The target was (d)CMP kinase from Francisella tularensis, an enzyme that phosphorylates CMP and dCMP. The sequence used may cover only one domain.

Target sequence: FKLLDSGAIYRLAALHCFKNNSSLENEDDVCKTLRNLYISFKIEDDLVKAFLSNQDVTKDILTEQIGMLASKVAAYPTVRAIL

The binder was an antibody Fv, with its heavy and light chains each numbered sequentially.

Starting design: VH: QVQLKESGPGLVAPSQSLSITCTVSGFSLTSYNVNWVRQPPGKGLEWLGMINTNGNTSYNSALKSRLSISKDNSKSQVFLKMNSLHTDDTARYYCARNQSLSMAYWGQGTTLTVSS VL: DIQMTQSPASLSASVGETVTITCRASGNVEGFLAWYQQKQGKSPQLLVYYASDLADGVPSRFSGSGSGTQYSLKINSLQPEDFGSYYCQHVYGNPRTFGGGTKLEIK

This is the structural model for those sequences.
């Protein structure tokens, strides 16, 4: 629901890495991929929508699958520092 | 209004090379990944590869020595090249755009026949 | 690479019946699984993504389920327009392999 919290940022970061074929088991690959992470939010019809590089990914980041990926990348200290 | 359209040679002799162009409209190649998929007559779908927004590519492991995917963002075109064609490469070839991770938009496909 | 084994390869059923198609992955795909429908002579169409989420415009009689290595597509109350071929595909990394397909014929 509330897309402006830090959980949403990690979900977006994880999806970005996964879309770009990064190994989420390799902290260096994740960090390199995050260098070109472009996140934005829009309010449409009183709903917050999340974007990666102009793609609406609001439905993706609400899934359990992306939540699991987010937990993997959030475990890396360097990823937390970048974000 | 998202559209993808494949264009290729139709008929090619064995040992020669295939070049197919996917022309897209209604979206930017800088925002969405595009896949190539083929389907031999009467058979199932086979994923060939993908080009991501930054131009990085991934390929089917069995075919990667013969495949090359590239794109021209300004022309809205994605290219598939396959070398050393065999008659087994006879198939309908599709380009398809991801919605995030899954192929939500498909072209109509173009048929390639590899025959002497 | 993760291989997808789809069953059955072909299936006949009557209008109004409920059918289930299964897909087994050779490794855990973590719910990153899509289902596609292909009507004869047409391009594939996305039905399900993230194992259980319906694509836009897909009737609610379609449902996907599963986790880990085992996934299913269920079609309740078959309609004449549902005949064709069905494919699963994992999207957990690369290569993004398809199952072998299931041809659904309406009796």
């Amino acid at each position: 629901f509330k897309l402006l919290d830090s959980g949403a940022i990690y979900r977006l970061a994880a999806l970005h890495c996964f879309k770009n074929n990064s190994s989420l088991e390799n902290e260096d690959d994740v960090c390199k991929t995050l260098r070109n992470l472009y996140i934005s939010f829009k309010i449409e019809d009183d709903l917050v929508k999340a974007f990666l590089s102009n793609q609406d990914v609001t439905k993706d980041i609400l899934t359990e699958q992306i939540g699991m990926l987010a937990s993997k990348v959030a475990a890396y200290p360097t990823v937390r520092a970048i974000l | 209004q998202v559209q993808l359209k494949e264009s290729g040679p139709g008929l090619v002799a064995p040992s020669q090379s295939l070049s197919i162009t996917c022309t897209v409209s209604g979206f930017s190649l800088t925002s969405y990944n595009v896949n190539w998929v083929r389907q031999p007559p009467g058979k199932g779908l086979e994923w060939l590869g993908m080009i991501n927004t930054n131009g990085n590519t991934s390929y089917n492991s069995a075919l990667k020595s013969r495949l090359s995917i590239s794109k021209d963002n300004s022309k809205s075109q994605v290219f598939l090249k396959m070398n050393s064609l065999h008659t087994d490469d006879t198939a309908r070839y599709y380009c398809a755009r991801n919605q995030s991770l899954s192929m939500a938009y498909w072209g109509q496909g173009t048929t390639l026949t590899v025959s002497s | 690479d993760i291989q997808m084994t789809q069953s059955p390869a072909s299936l006949s059923a009557s209008v109004g019946e409920t059918v289930t198609i299964t897909c087994r992955a050779s490794g855990n795909v973590e719910g990153f699984l899509a289902w596609y429908q292909q009507k004869q002579g047409k391009s594939p169409q996305l039905l399900v993504y993230y194992a259980s989420d319906l694509a836009d415009g897909v009737p609610s009689r379609f449902s996907g389920s599963g986790s880990g290595t085992q996934y299913s597509l269920k079609i309740n109350s078959l309609q004449p327009e549902d005949f064709g071929s069905y494919y699963c595909q994992h999207v957990y990394g690369n290569p993004r392999t398809f199952g072998g397909g299931t041809k659904l014929e309406i009796k």

The site was largely helical, mixing the target's hydrophobic L15, F18, I66, M68 and L69 with its polar or charged K19, K59, D60, Q65 and K72. Target loops added N21, S22, Q55 and T63. Every structure and binding outcome here was computed from a model of the interface, not measured.

## Round 1: heavy 53 and 99

Heavy T53→S + Q99→E changed two peripheral residues: T53 grazed target N20, and Q99 grazed target Q55 and D56. Predicted binding was much weaker, and the pair was dropped. The complex could not be modelled confidently. Glutamate may have been repelled by target D56, though neither mutation was tested alone.

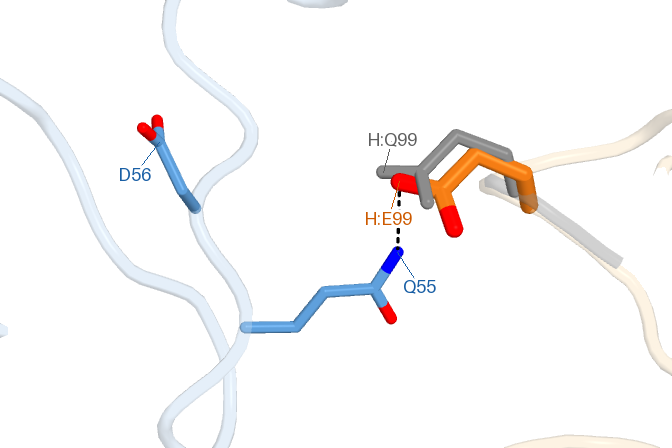
Heavy Q99→E near target Q55 and D56, with the old side chain in gray, the new one in orange and target residues in blue. Each close-up shows one of several predicted models, with close polar atoms joined by dashes; a bond that most other predictions lack is treated as absent in the text.

## Round 2: light 50

Light Y50→Q replaced a tyrosine that hydrogen-bonded to target D60, packed against target D60, T63, Q65 and I66, and made a backbone hydrogen bond with that Q65. The mutation was predicted to diminish binding sharply and was discarded. No reliable pose emerged. Glutamine can form hydrogen bonds, but probably could not replace the ring's broad packing surface.

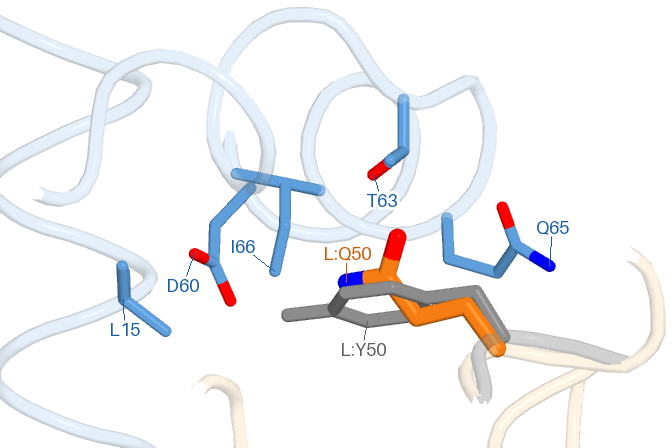
Light Y50→Q laid onto the earlier pose, with target L15, D60, T63, Q65 and I66.

## Round 3: heavy 101 and light 32, 49 and 96

Heavy L101→G + light F32→D + light Y49→F + light R96→I came next. L101 packed on target L15, F18 and K19, and F32 on target F18, Q65, I66 and L69. Y49 only brushed target K59, as R96 did target F18 and N21.

The set was computed to be highly unfavorable and was rejected. Its binding geometry was uncertain. Removing the leucine and putting a charge against hydrophobic residues are both plausible causes.

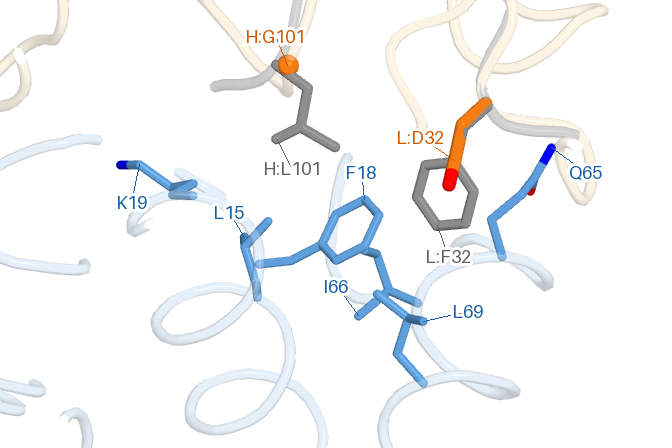
Light F32→D and heavy L101→G laid onto the earlier pose, with target L15, F18, K19, Q65, I66 and L69.

## Round 4: heavy 98 and 100, light 30 and 96

This round combined heavy N98→D + heavy S100→R + light E30→K + light R96→Y. S100 hydrogen-bonded to target D60, while N98 had no consistent contact. E30 skimmed target Q65, M68 and K72, and R96 skimmed target F18 and N21.

The combination was expected to hurt badly and was not kept. The model found no convincing arrangement. Arginine might pair with target D60 in principle, but may have been too bulky for the serine's place, and the other mutations could also be responsible.

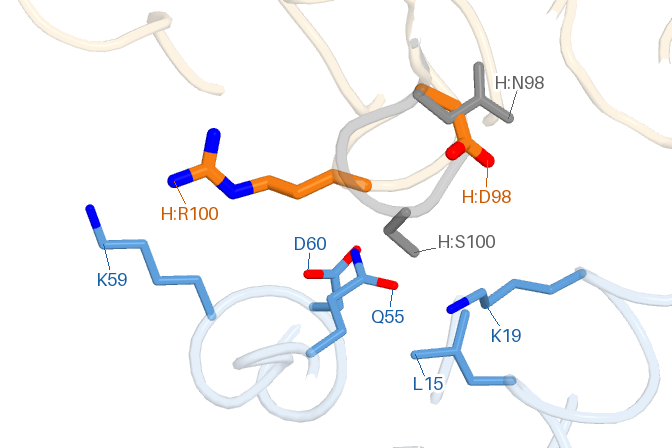
Heavy S100→R and N98→D laid onto the earlier pose, with target L15, K19, Q55, K59 and D60.

## Round 5: heavy 54 and light 91

Heavy N54→K + light V91→I enlarged residues in faint contact with target N20 and F18, respectively. The pair was predicted to be very damaging and was set aside. The pose became unreliable, which such marginal contacts do not explain.

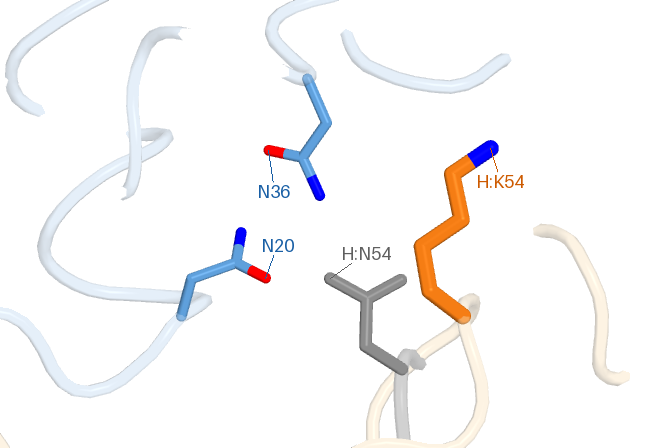
Heavy N54→K with target N20 and N36.

## Round 6: light 50

Light Y50→H put a different ring in place of the tyrosine lying against target D60, T63, Q65 and I66. Predicted binding fell steeply, so tyrosine stayed. No placement was trustworthy. Histidine is shorter and may have been unable to reach target D60 while covering the same surface.

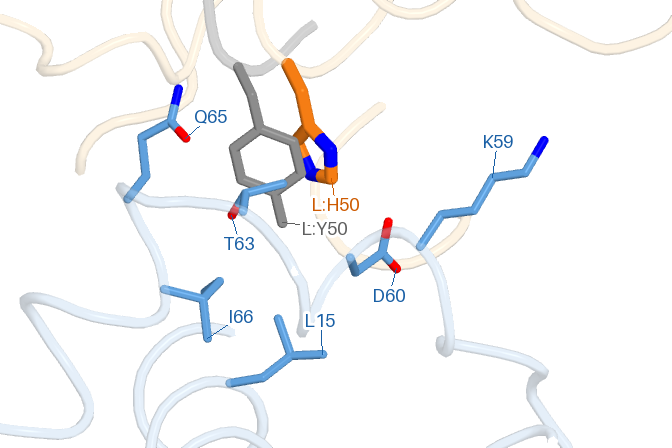
Light Y50→H with target L15, K59, D60, T63, Q65 and I66.

## Round 7: light 56

Light D56→W replaced an aspartate that formed a salt bridge with target K59. This was computed to be unfavorable, though less so than the earlier mutations, and was dropped. The new contacts were uncertain, but neutral tryptophan cannot make a salt bridge, which likely contributed.

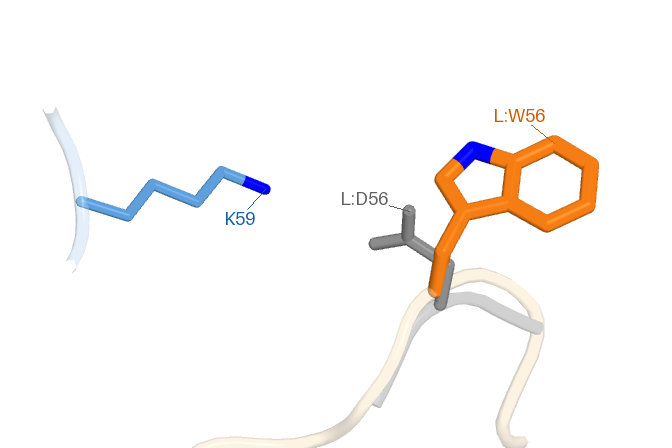
Light D56→W with target K59.

## Round 8: light 50 and 51

Light Y50→T + A51→Y moved the tyrosine one position along, away from its contacts with target D60, T63, Q65 and I66. A51 had only grazed target Q65. Predicted binding was far weaker, and the pair was discarded. Without a dependable pose, the simplest inference is that a neighboring ring could not stand in for light Y50.

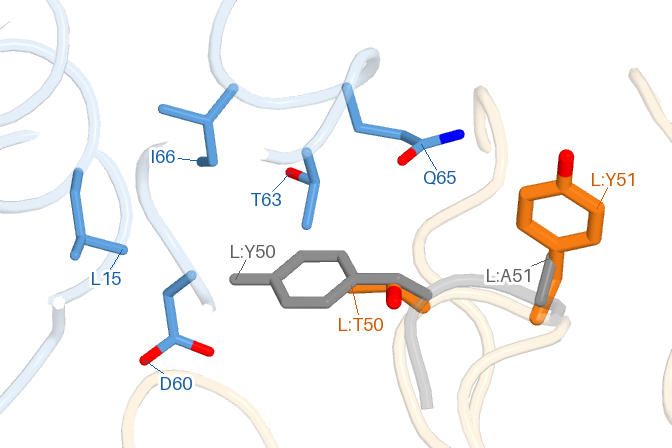
Light Y50→T + A51→Y with target L15, D60, T63, Q65 and I66.

## Round 9: light 31

Light G31→S added a side chain where the backbone hydrogen-bonded to target Q65. This was predicted to be severely damaging, and glycine stayed. The model could not settle on a pose. The loop may need glycine's small size or conformational freedom to make that bond.

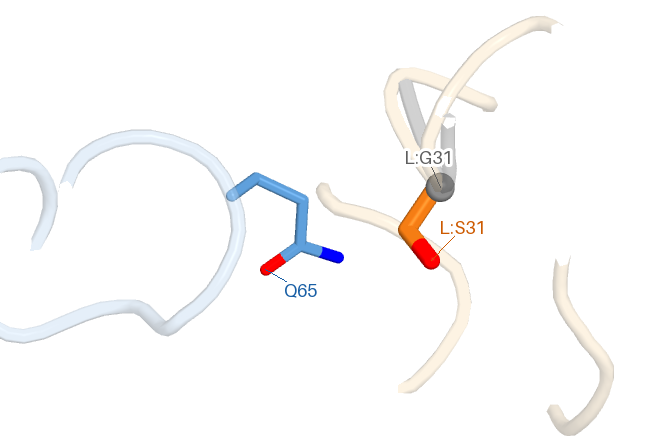
Light G31→S laid onto the earlier pose, with target Q65.

## Round 10: light 93

Light G93→Y replaced a glycine that had only fleeting contact with target F18. The mutation was predicted to boost binding, giving a new best design so far. The tyrosine made no lasting target contact, but light E30 now packed on target M68. The benefit may have been indirect, perhaps through the shape of the loops.

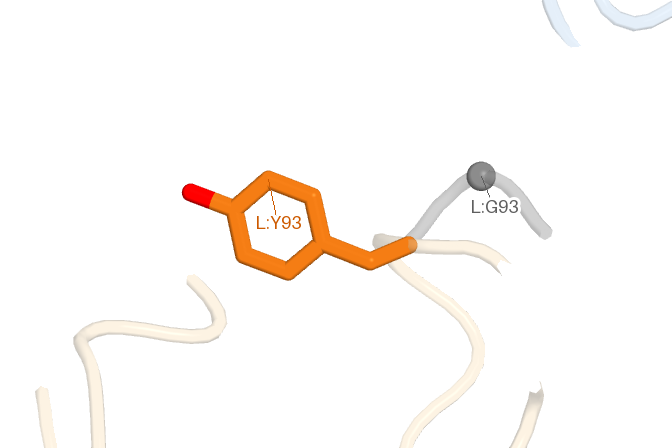
Light G93→Y, with no target residue close enough to be drawn.

## Round 11: light 30 and 49

In light E30→Y + Y49→A, the glutamate had packed on target M68, and the framework tyrosine had brushed target K59. Predicted binding was stronger, and both mutations were carried forward. Light Y30 also packed on target M68, while light A49 made no steady contact. An aromatic ring plausibly suits methionine better than a carboxylate does, but either mutation could have supplied the gain.

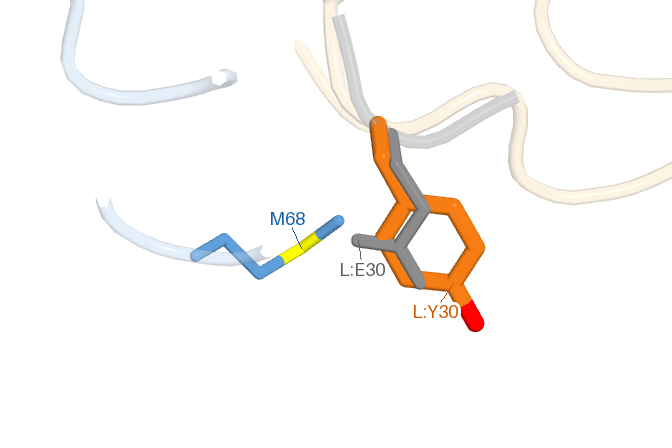
Light E30→Y with target M68.

## Round 12: light 32

Light F32→L substituted a smaller hydrophobic residue for the ring packed on target F18, Q65, I66 and L69. It was expected to hurt greatly and was rejected.

Leucine kept target F18 and L69 but lost Q65 and I66. Hydrogen bonds from the light G31 backbone to target Q65 and from light Y92 to target K72 also disappeared. Light Y30 gained packing on target L69, light Y93 on target S23, and light N94 a backbone hydrogen bond with target N21. These apparently could not compensate, suggesting that the ring's size and shape mattered beyond its hydrophobicity.

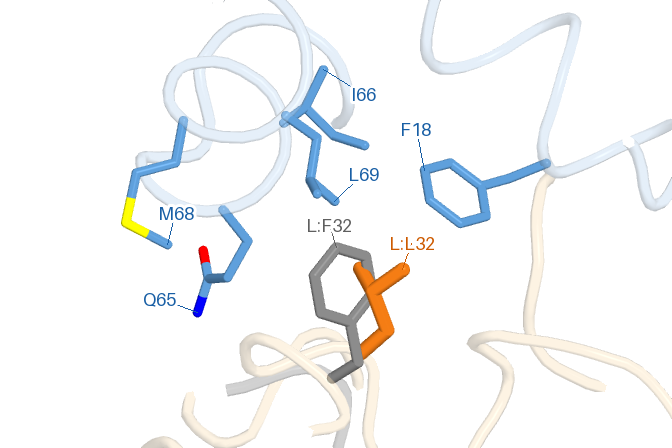
Light F32→L with target F18, Q65, I66, M68 and L69.

## Round 13: heavy 33

Heavy N33→D put a charge on a residue that hydrogen-bonded to the backbone of target K19. It was predicted to be tolerated, with essentially no change, and was not adopted.

Aspartate formed a salt bridge with target K19 instead, but heavy L101 stopped packing on that lysine. Backbone hydrogen bonds also shifted: heavy S31 and S100 gained them with target Q55, heavy S100 gained one with target K19, and heavy Q99 lost its bond to target Q55. Gains and losses seem to have cancelled.

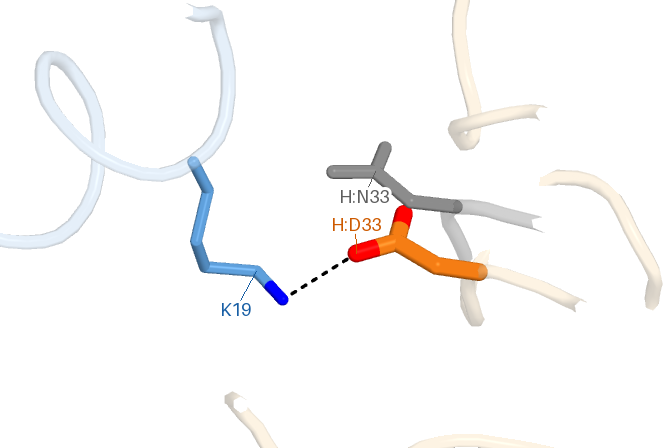
Heavy N33→D with target K19.

## Round 14: heavy 52 and light 53, 91 and 94

Heavy N52→R + light D53→G + light V91→I + light N94→Q altered residues with only glancing contacts. N52 lay by target K19, N20 and N21, D53 by target T63, V91 by target F18, and N94 by target N21. The set was predicted to be advantageous and became the best design so far.

Heavy R52 packed on target N20 and light Q94 on target S22, while light I91 still grazed target F18 and light G53 had no stable contact. Heavy S31 took over from heavy Q99 in backbone bonding to target Q55. Light F32 lost its packing on target I66, and light Y92 its bond to target K72. Longer polar side chains may have reached the site's edge better, although no mutation can be credited alone. Light V91→I, also part of round 5, was evidently acceptable in this setting.

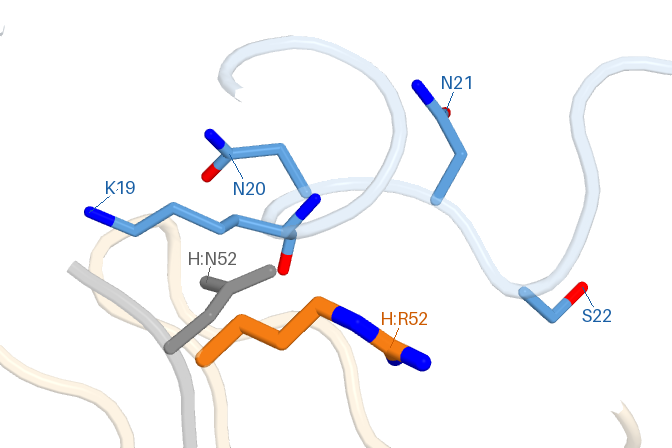
Heavy N52→R with target K19, N20, N21 and S22.

## Round 15: light 30, 32, 50 and 92

Light Y30→W + F32→P + Y50→W + Y92→H reworked the aromatic residues. Y30 packed on target M68, F32 on target F18, Q65 and L69, and Y92 on target F18 and M68. Y50 retained its contacts with target D60, T63, Q65 and I66.

The set was predicted to diminish binding drastically and was dropped. No credible pose remained. Proline removed a ring and tryptophan removed the hydroxyl facing target D60, either of which might have been enough.

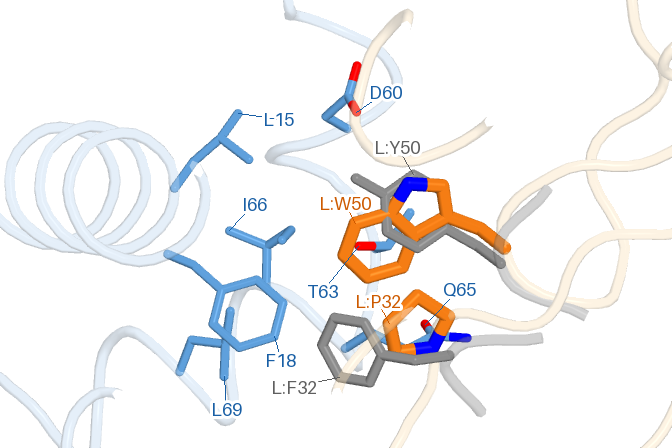
Light Y50→W and F32→P laid onto the earlier pose, with target L15, F18, D60, T63, Q65, I66 and L69.

## What this target wants

The best design overall came from round 14. It carried heavy N52→R and light E30→Y + Y49→A + D53→G + V91→I + G93→Y + N94→Q. Its modelled interface was confident, and its predicted binding was far stronger than the starting design's.

Final design: VH: QVQLKESGPGLVAPSQSLSITCTVSGFSLTSYNVNWVRQPPGKGLEWLGMIRTNGNTSYNSALKSRLSISKDNSKSQVFLKMNSLHTDDTARYYCARNQSLSMAYWGQGTTLTVSS VL: DIQMTQSPASLSASVGETVTITCRASGNVYGFLAWYQQKQGKSPQLLVAYASGLADGVPSRFSGSGSGTQYSLKINSLQPEDFGSYYCQHIYYQPRTFGGGTKLEIK

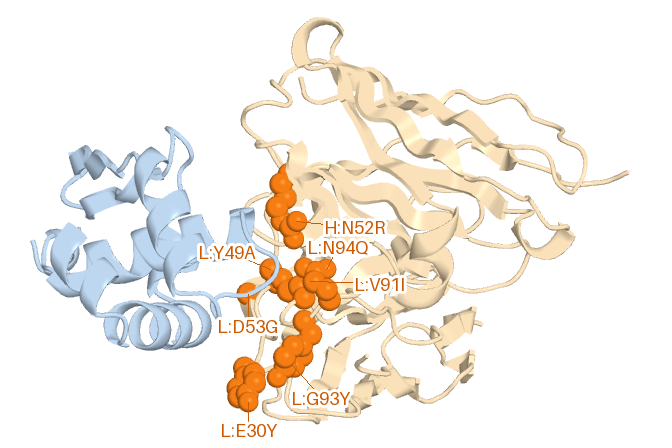
The final complex, with the target in pale blue, the binder in pale orange and side chains that differ from the start as orange spheres.

The predictions favor keeping the original core: tyrosine at light 50 for packing and hydrogen bonding around target D60 and Q65, phenylalanine at light 32 against target F18, Q65 and L69, glycine at light 31, and an acid at light 56 facing target K59. Heavy L101, heavy S100 and light Y92 also carried the modelled interface, supporting hydrophobic, small polar and aromatic side chains respectively, though they were only changed in groups.

The predicted gains came around that core, with tyrosine at light 93 and with combinations that included tyrosine at light 30 and long polar residues at heavy 52 and light 94. The predictions argue against shrinking the central rings, adding a side chain at light 31, or assuming that a new salt bridge or a lightly touching position offers an easy improvement.